Engineer: The target is a lipocalin-like domain-containing protein from Bacteroidota, with the sequence: MKKWVPLFTMTLLLCSAVSCTETPSETKTSYSWQLILEKPSSVPIGLQIWKYADFFNDGTFVLSVDYYHGAQDTDTFQYSDSGNVIRIYDMYGKDWIGTMPSGAIQAGNTVQFKAESGEGYFALKYLGN

The starting minibinder is: SMTEEEIAEALVREFVAEVRADPGSVSEIFDRIMERAGREIEDAGIIVQLHKEIVKSLREMEQ

This is the structural model for those sequences.
């Protein structure tokens, strides 16, 4: 296991001359979806720490969180769609299936995703962005 | 007194210990840990590194 103290100490020694531990200067300020865990025990523990999500045209699904002082992090997965059915691949050991409504979606509407195998579900709440 | 890096390291250890004791409460544990981080750490880069170490720890627990 890589120890924080040696890593941070070495980084701080280098960063007293170079500011390399700073967050990116540009942070994402809006997200399309809010992650809703109606039953957190039903999903893998790695999924339980994210707050927001986005689908991008390049086939990536990105989980995000932002915190105090402009801190932000992401994790990235692949997705595909066939009609209104979305599959998210290999997200914390599972594929997830959701069905988008066929019409326009409004802010506040939710779309549920279920684990393809086993138990587990979460929802995405559209934020209108 | 502790440096912000030492605080972050302690928070990661506390997170891991709490999750191992109660894996059904990961989201609640995470929120508490990150709220404490925001109160005790001003450097956003250290908070991002704390989050990355938490993500890494969760992936290791899932193996």
């Amino acid at each position: 296991m890589k120890k924080w103290v040696p890593l941070f100490t070495m980084t701080l020694l280098l960063c007293s001359a170079v500011s390399c531990t700073e967050t990116p200067s540009e942070t994402k300020t809006s997200y399309s979806w809010q992650l809703i865990l109606e039953k957190p025990s039903s999903v893998p523990i790695g999924l339980q720490i994210w707050k927001y999500a986005d689908f991008f045209n390049d086939g990536t699904f990105v989980l995000s969180v932002d915190y105090y002082h402009g801190a932000q992090d992401t994790d990235t997965f692949q997705y595909s769609d066939s009609g209104n059915v979305i599959r998210i691949y290999d997200m914390y050991g599972k594929d997830w299936i959701g069905t988008m409504p066929s019409g326009a979606i409004q802010a506040g509407n939710t779309v549920q995703f279920k684990a393809e195998s086993g138990e587990g579900y979460f929802a995405l709440k559209y934020l209108g962005n | 007194s502790m440096t912000e890096e030492e605080i972050a390291e302690a928070l990661v250890r506390e997170f891991v210990a709490e999750v191992r004791a109660d894996p059904g409460s990961v989201s609640e544990i995470f929120d508490r840990i990150m709220e404490r981080a925001g109160r005790e750490i001003e450097d956003a880069g250290i908070i991002v590194q704390l989050h990355k170490e938490i993500v890494k720890s969760l992936r290791e627990m899932e193996q």

Analyst: All the structures and outcomes here are computed rather than measured, so real binding may differ.

Engineer: Is P23H+G45L in the binder beneficial, detrimental or neutral?

Analyst: Neutral, as predicted. Histidine replaces a loop proline and leucine adds bulk to helix 3, but neither the mutant nor the starting design has a reliable placement on the target.

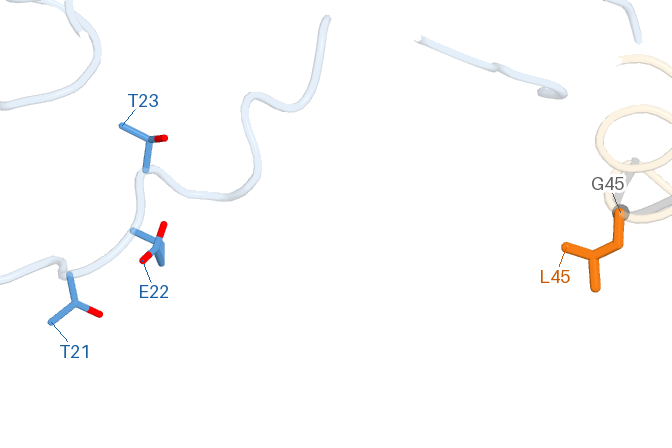
G45L near target T21, E22 and T23, with the old side chain gray, the new one orange and target residues blue. Each close-up shows one of several predicted models, with close polar atoms joined by dashes; only those that persist from model to model count as bonds in the text.

Engineer: Does E35K+E42N bind tighter or looser than the parent sequence?

Analyst: Neither; predicted affinity is about the same. Reversing a charge in helix 2 and removing one in the following loop leaves the binding mode unresolved.

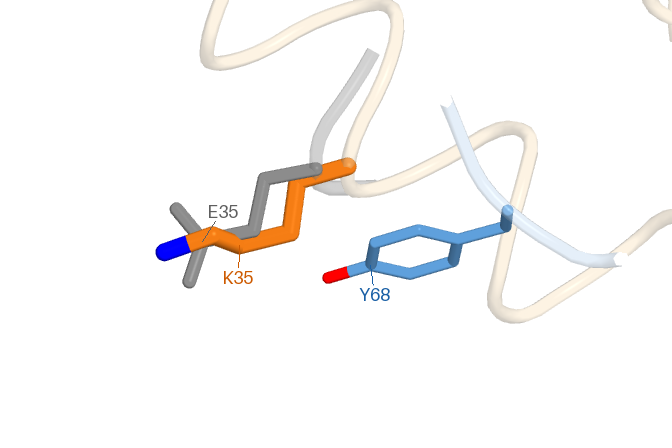
E35K beside target Y68.

Engineer: Claim: E42D is a better binder than the parent sequence. Agree or disagree?

Analyst: Disagree; it's modelled as about equal. The loop keeps its negative charge on a shorter side chain, and the pose stays uncertain.

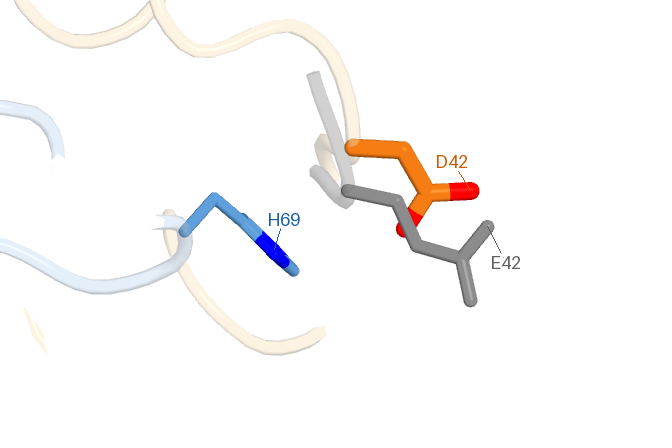
E42D beside target H69.

Engineer: Would I regret ordering E42G?

Analyst: Not really; expected binding is essentially unchanged. Glycine removes the side chain and allows more loop flexibility, but no dependable interface appears.

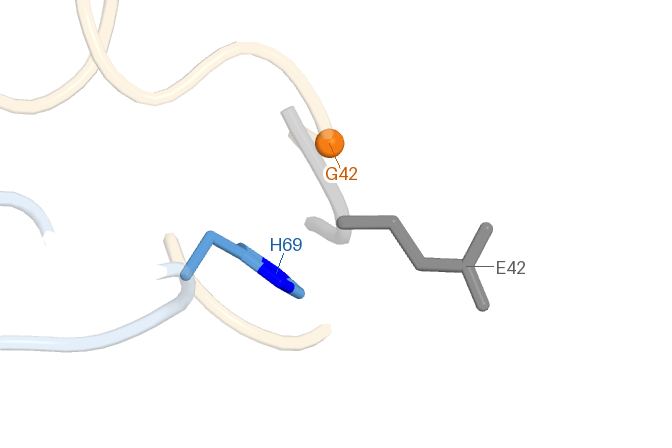
E42G beside target H69.

Engineer: Where does M34I+E42T stand against the parent sequence?

Analyst: Level with it in the predictions. Helix 2 and the loop each receive a beta-branched residue, still without a trustworthy pose.

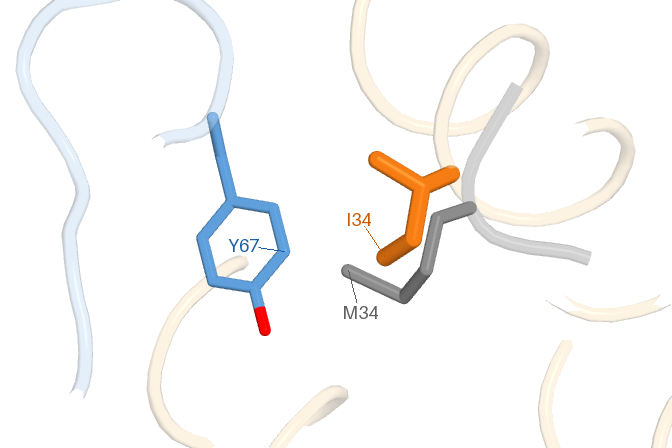
M34I beside target Y67.

Engineer: Which label fits E35D+E62F?

Analyst: Neutral, computationally. A shorter acid in helix 2 and an aromatic ring at the end of helix 3 don't settle the docking, so the starting design remains the parent sequence.

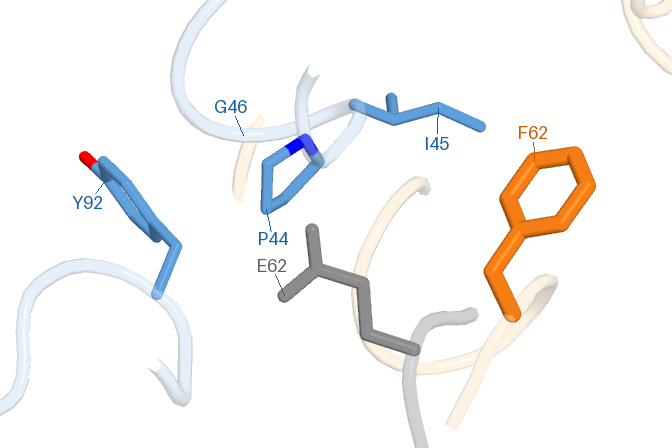
E62F with target P44, I45, G46 and Y92.

Engineer: Is E53A tighter or looser?

Analyst: Tighter, by prediction, and it becomes the parent sequence. The binder now has a defined pose, yet A53, in helix 3, makes no consistent contact with the target. Alanine may stabilize the helix, but the contacts don't explain the gain.

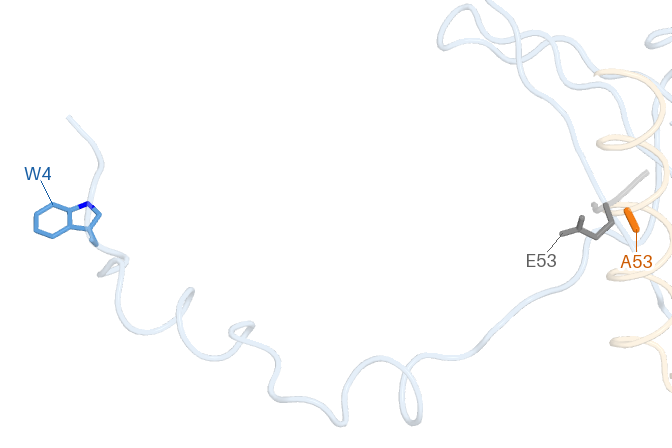
E53A with target W4.

Engineer: Claim: V26N+G38K beats the parent sequence. Do you agree?

Analyst: I disagree; predicted binding is worse, and the pose becomes unreliable. Both positions are in helix 2. In the parent, V26 rests against target I45 and Q48, while the G38 backbone hydrogen-bonds to target H69. Asparagine may suit that partly greasy spot poorly, or lysine may crowd the backbone's approach.

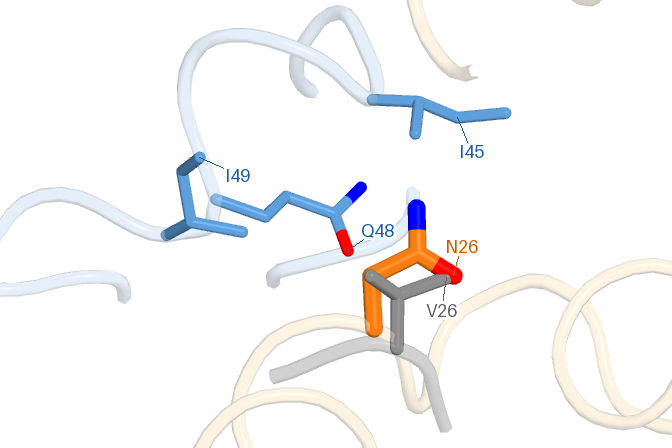
V26N with target I45, Q48 and I49.

Engineer: Is D31Q an order I'd regret?

Analyst: Probably; modelled binding gets worse. D31, in helix 2, forms a salt bridge with target K51, and the mutant has no clear placement. Glutamine can hydrogen-bond but carries no charge, which suggests the charge pairing matters.

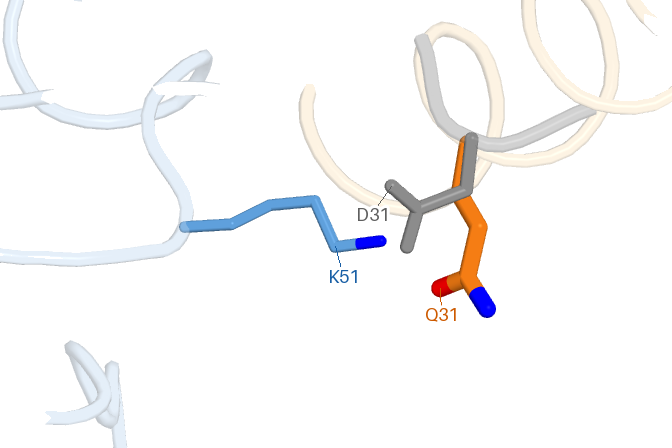
D31Q beside target K51.

Engineer: How does I41H+I47H compare with the parent sequence?

Analyst: It's predicted to fall behind, with its docking in doubt. In the parent, the backbone of loop residue I41 hydrogen-bonds to target H69, and I47 in helix 3 touches target A71. Polar rings may fit badly where those isoleucines sit, though either substitution could be responsible.

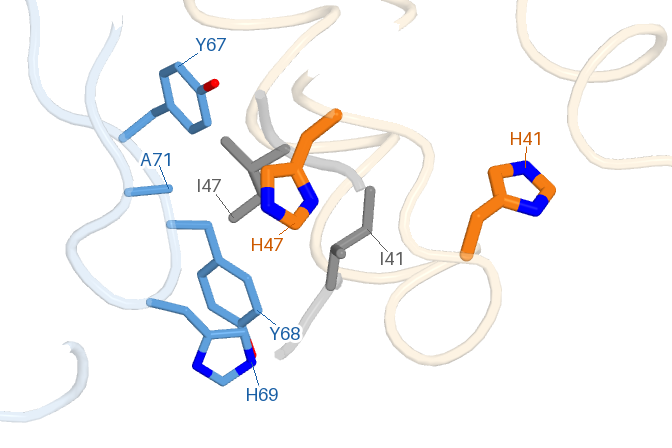
I41H+I47H with target Y67, Y68, H69 and A71.

Engineer: Is F30W+A44I beneficial, detrimental or neutral?

Analyst: Detrimental in the model, which no longer finds a convincing pose. F30, in helix 2, lies against target I49 and Y67, and A44, in helix 3, against target H69 and A71. Both substitutions add bulk, so crowding at either site is plausible.

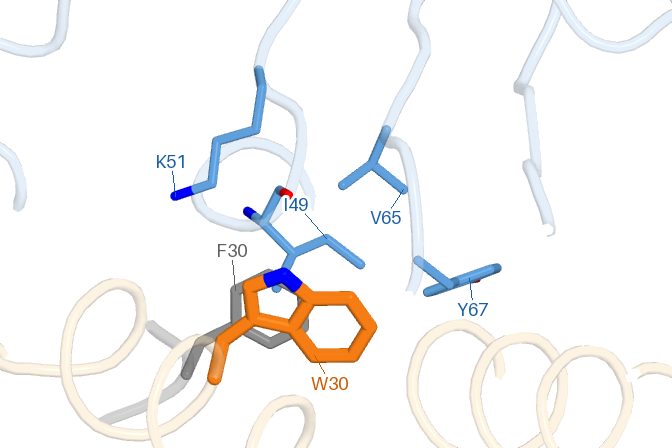
F30W with target I49, K51, V65 and Y67.

Engineer: Does I47T bind tighter or looser?

Analyst: Neither; computed affinity roughly matches, and the parent sequence stays. Threonine keeps the contact with target A71 and adds target Y67. Meanwhile, binder F30 loses target Y67 and binder V55 loses target I49. Position 47 apparently tolerates a smaller, more polar branched side chain.

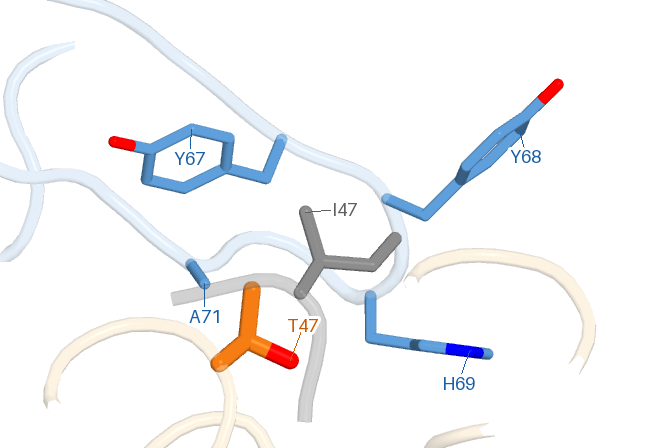
I47T with target Y67, Y68, H69 and A71.

Engineer: Claim: A44I+K52Y is the better binder. Agree or disagree?

Analyst: Disagree; it's expected to bind worse, and its placement is uncertain. Tyrosine can't reproduce the salt bridge from K52, in helix 3, to target D73. Isoleucine may again crowd target H69 and A71. Both mutants containing A44I fare worse, but neither isolates it.

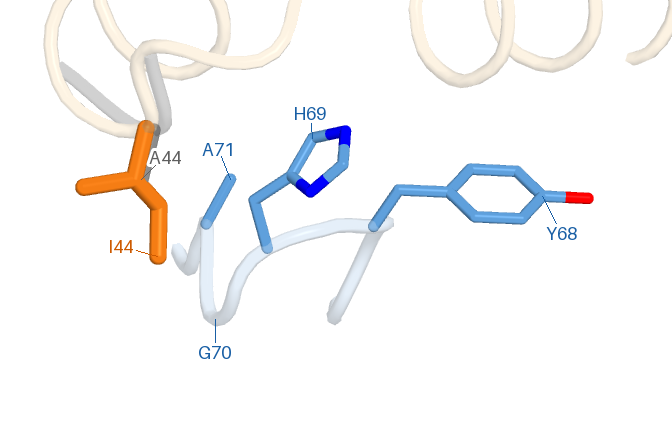
A44I with target Y68, H69, G70 and A71, with the mutant laid onto the parent's pose.

Engineer: Would I regret M34L?

Analyst: Probably; predicted binding weakens and the pose loses definition. M34, in helix 2, leans on target Y67. Leucine is also hydrophobic, so the likely issue is shape: methionine's flexible, unbranched chain may follow the aromatic ring better.

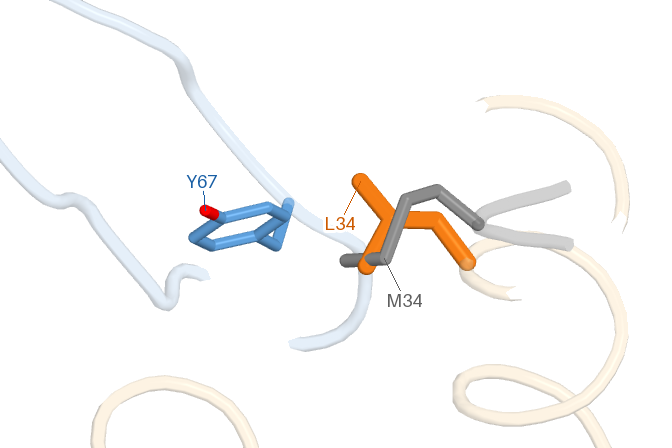
M34L beside target Y67.

Engineer: Where does F30S+E42D stand?

Analyst: Far ahead in the predictions, and it becomes the parent sequence. S30 still touches target I49 but gives up target Y67, which now hydrogen-bonds with binder H51. D42 only grazes target H69, as E42 did. Binder V55 loses target I49, and binder E62 loses its hydrogen bond to the target G46 backbone.

Removing the phenyl ring may let H51 settle against the tyrosine. E42D alone was neutral, but that was in a design without a reliable pose, so F30S can't take sole credit.

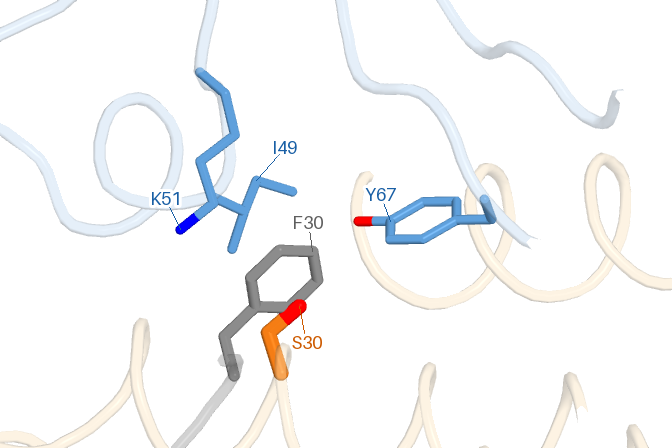
F30S with target I49, K51 and Y67.

Engineer: How would you label V26A+I54Q?

Analyst: Beneficial, as modelled, so both substitutions carry forward. A26 keeps target I45 but releases target Q48, while position 54, in helix 3, just brushes target I49 before and after. Elsewhere, binder H51 gains a hydrogen bond to the target I49 backbone, binder V48 reaches target Q72, and binder V55 regains target I49. Binder R59 loses its salt bridge to target D75. Helix 3 may be seating better, though I can't assign that to either substitution.

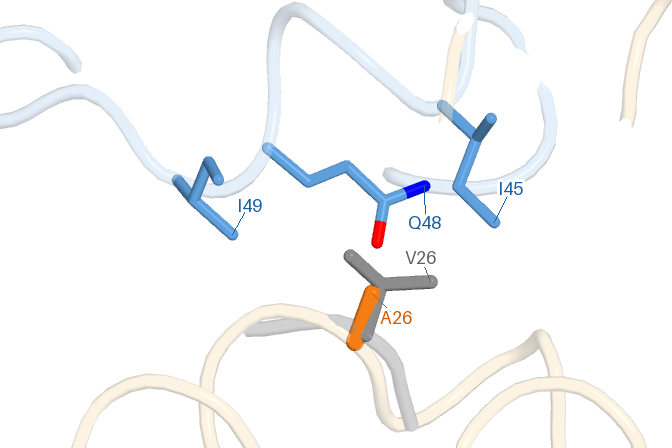
V26A with target I45, Q48 and I49.

Engineer: Is G38D+H51I tighter or looser than the parent sequence?

Analyst: Much looser, by prediction. D38 touches target Y68, but glycine's backbone hydrogen bond to target H69 is gone. H51, in helix 3, contacts target I49, W50, V65, Y67 and D73, hydrogen-bonding to D73 and the I49 backbone. Isoleucine can't make those side-chain bonds and reaches only target V65, Y67 and D73.

Binder S30, I47 and V48 also lose contacts. Binder A26 engages target Q48 and binder R59 recovers target D75, but that evidently doesn't make up for the lost hydrogen bonds and packing.

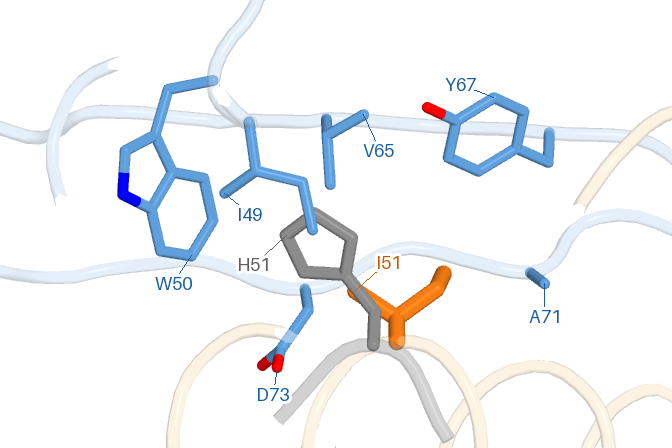
H51I with target I49, W50, V65, Y67, A71 and D73.

Engineer: Claim: M34I+E35L improves on the parent sequence. Do you agree?

Analyst: I disagree; computed binding is far worse. I34 still meets target Y67 and L35 still meets target Y68, but leucine can't make glutamate's hydrogen bond to Y68. Binder I47 also loses target Y67. The missing bond, the branching at 34, or both may be responsible. Earlier mutants at these positions were neutral, but they had no reliable interface to disturb.

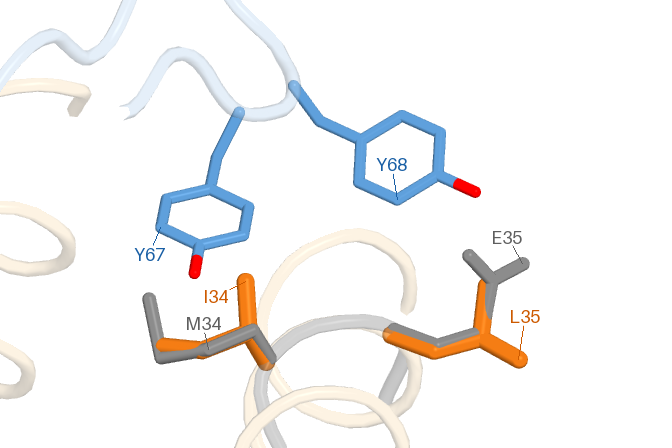
M34I+E35L with target Y67 and Y68.

Engineer: Which design is best overall?

Analyst: The one carrying V26A+F30S+E42D+E53A+I54Q, which is predicted to bind far better than the start, with a confidently modelled interface: SMTEEEIAEALVREFVAEVRADPGSASEISDRIMERAGREIDDAGIIVQLHKAQVKSLREMEQ

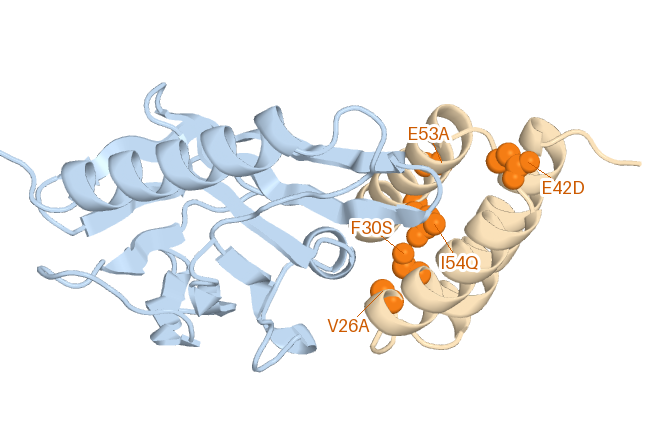
The final complex, with the target pale blue, the binder pale orange and side chains that differ from the start as orange spheres.

Engineer: What does this target want from a binder?

Analyst: The predictions favor an interface built from helices 2 and 3. On helix 2, they favor small residues at 26 and 30, facing target I45 and I49, with S27 hydrogen-bonding to target K51 and the Q48 backbone. They favor an acid at 31 for target K51, methionine at 34 against target Y67, and glutamate at 35 for target Y68. The backbones of binder G38 and I41 hold target H69.

On helix 3, the preferred pattern is a small A44 and compact branched residues at 47 and 48 around target A71. Binder H51 combines packing with hydrogen bonds, and binder K52 pairs with target D73. Binder V55, L58, R59 and E62 cover the patch formed by target P44, I45, G46, I49, W50 and Y92. Alanine at 53 helps without steady contact.

The predictions argue against neutralizing binder D31 or putting leucine at 34. More tentatively, since the evidence comes from paired substitutions, avoid extra bulk at binder positions 30, 38 and 44, and avoid trading the polar partners at 35, 51 and 52 for hydrophobic side chains.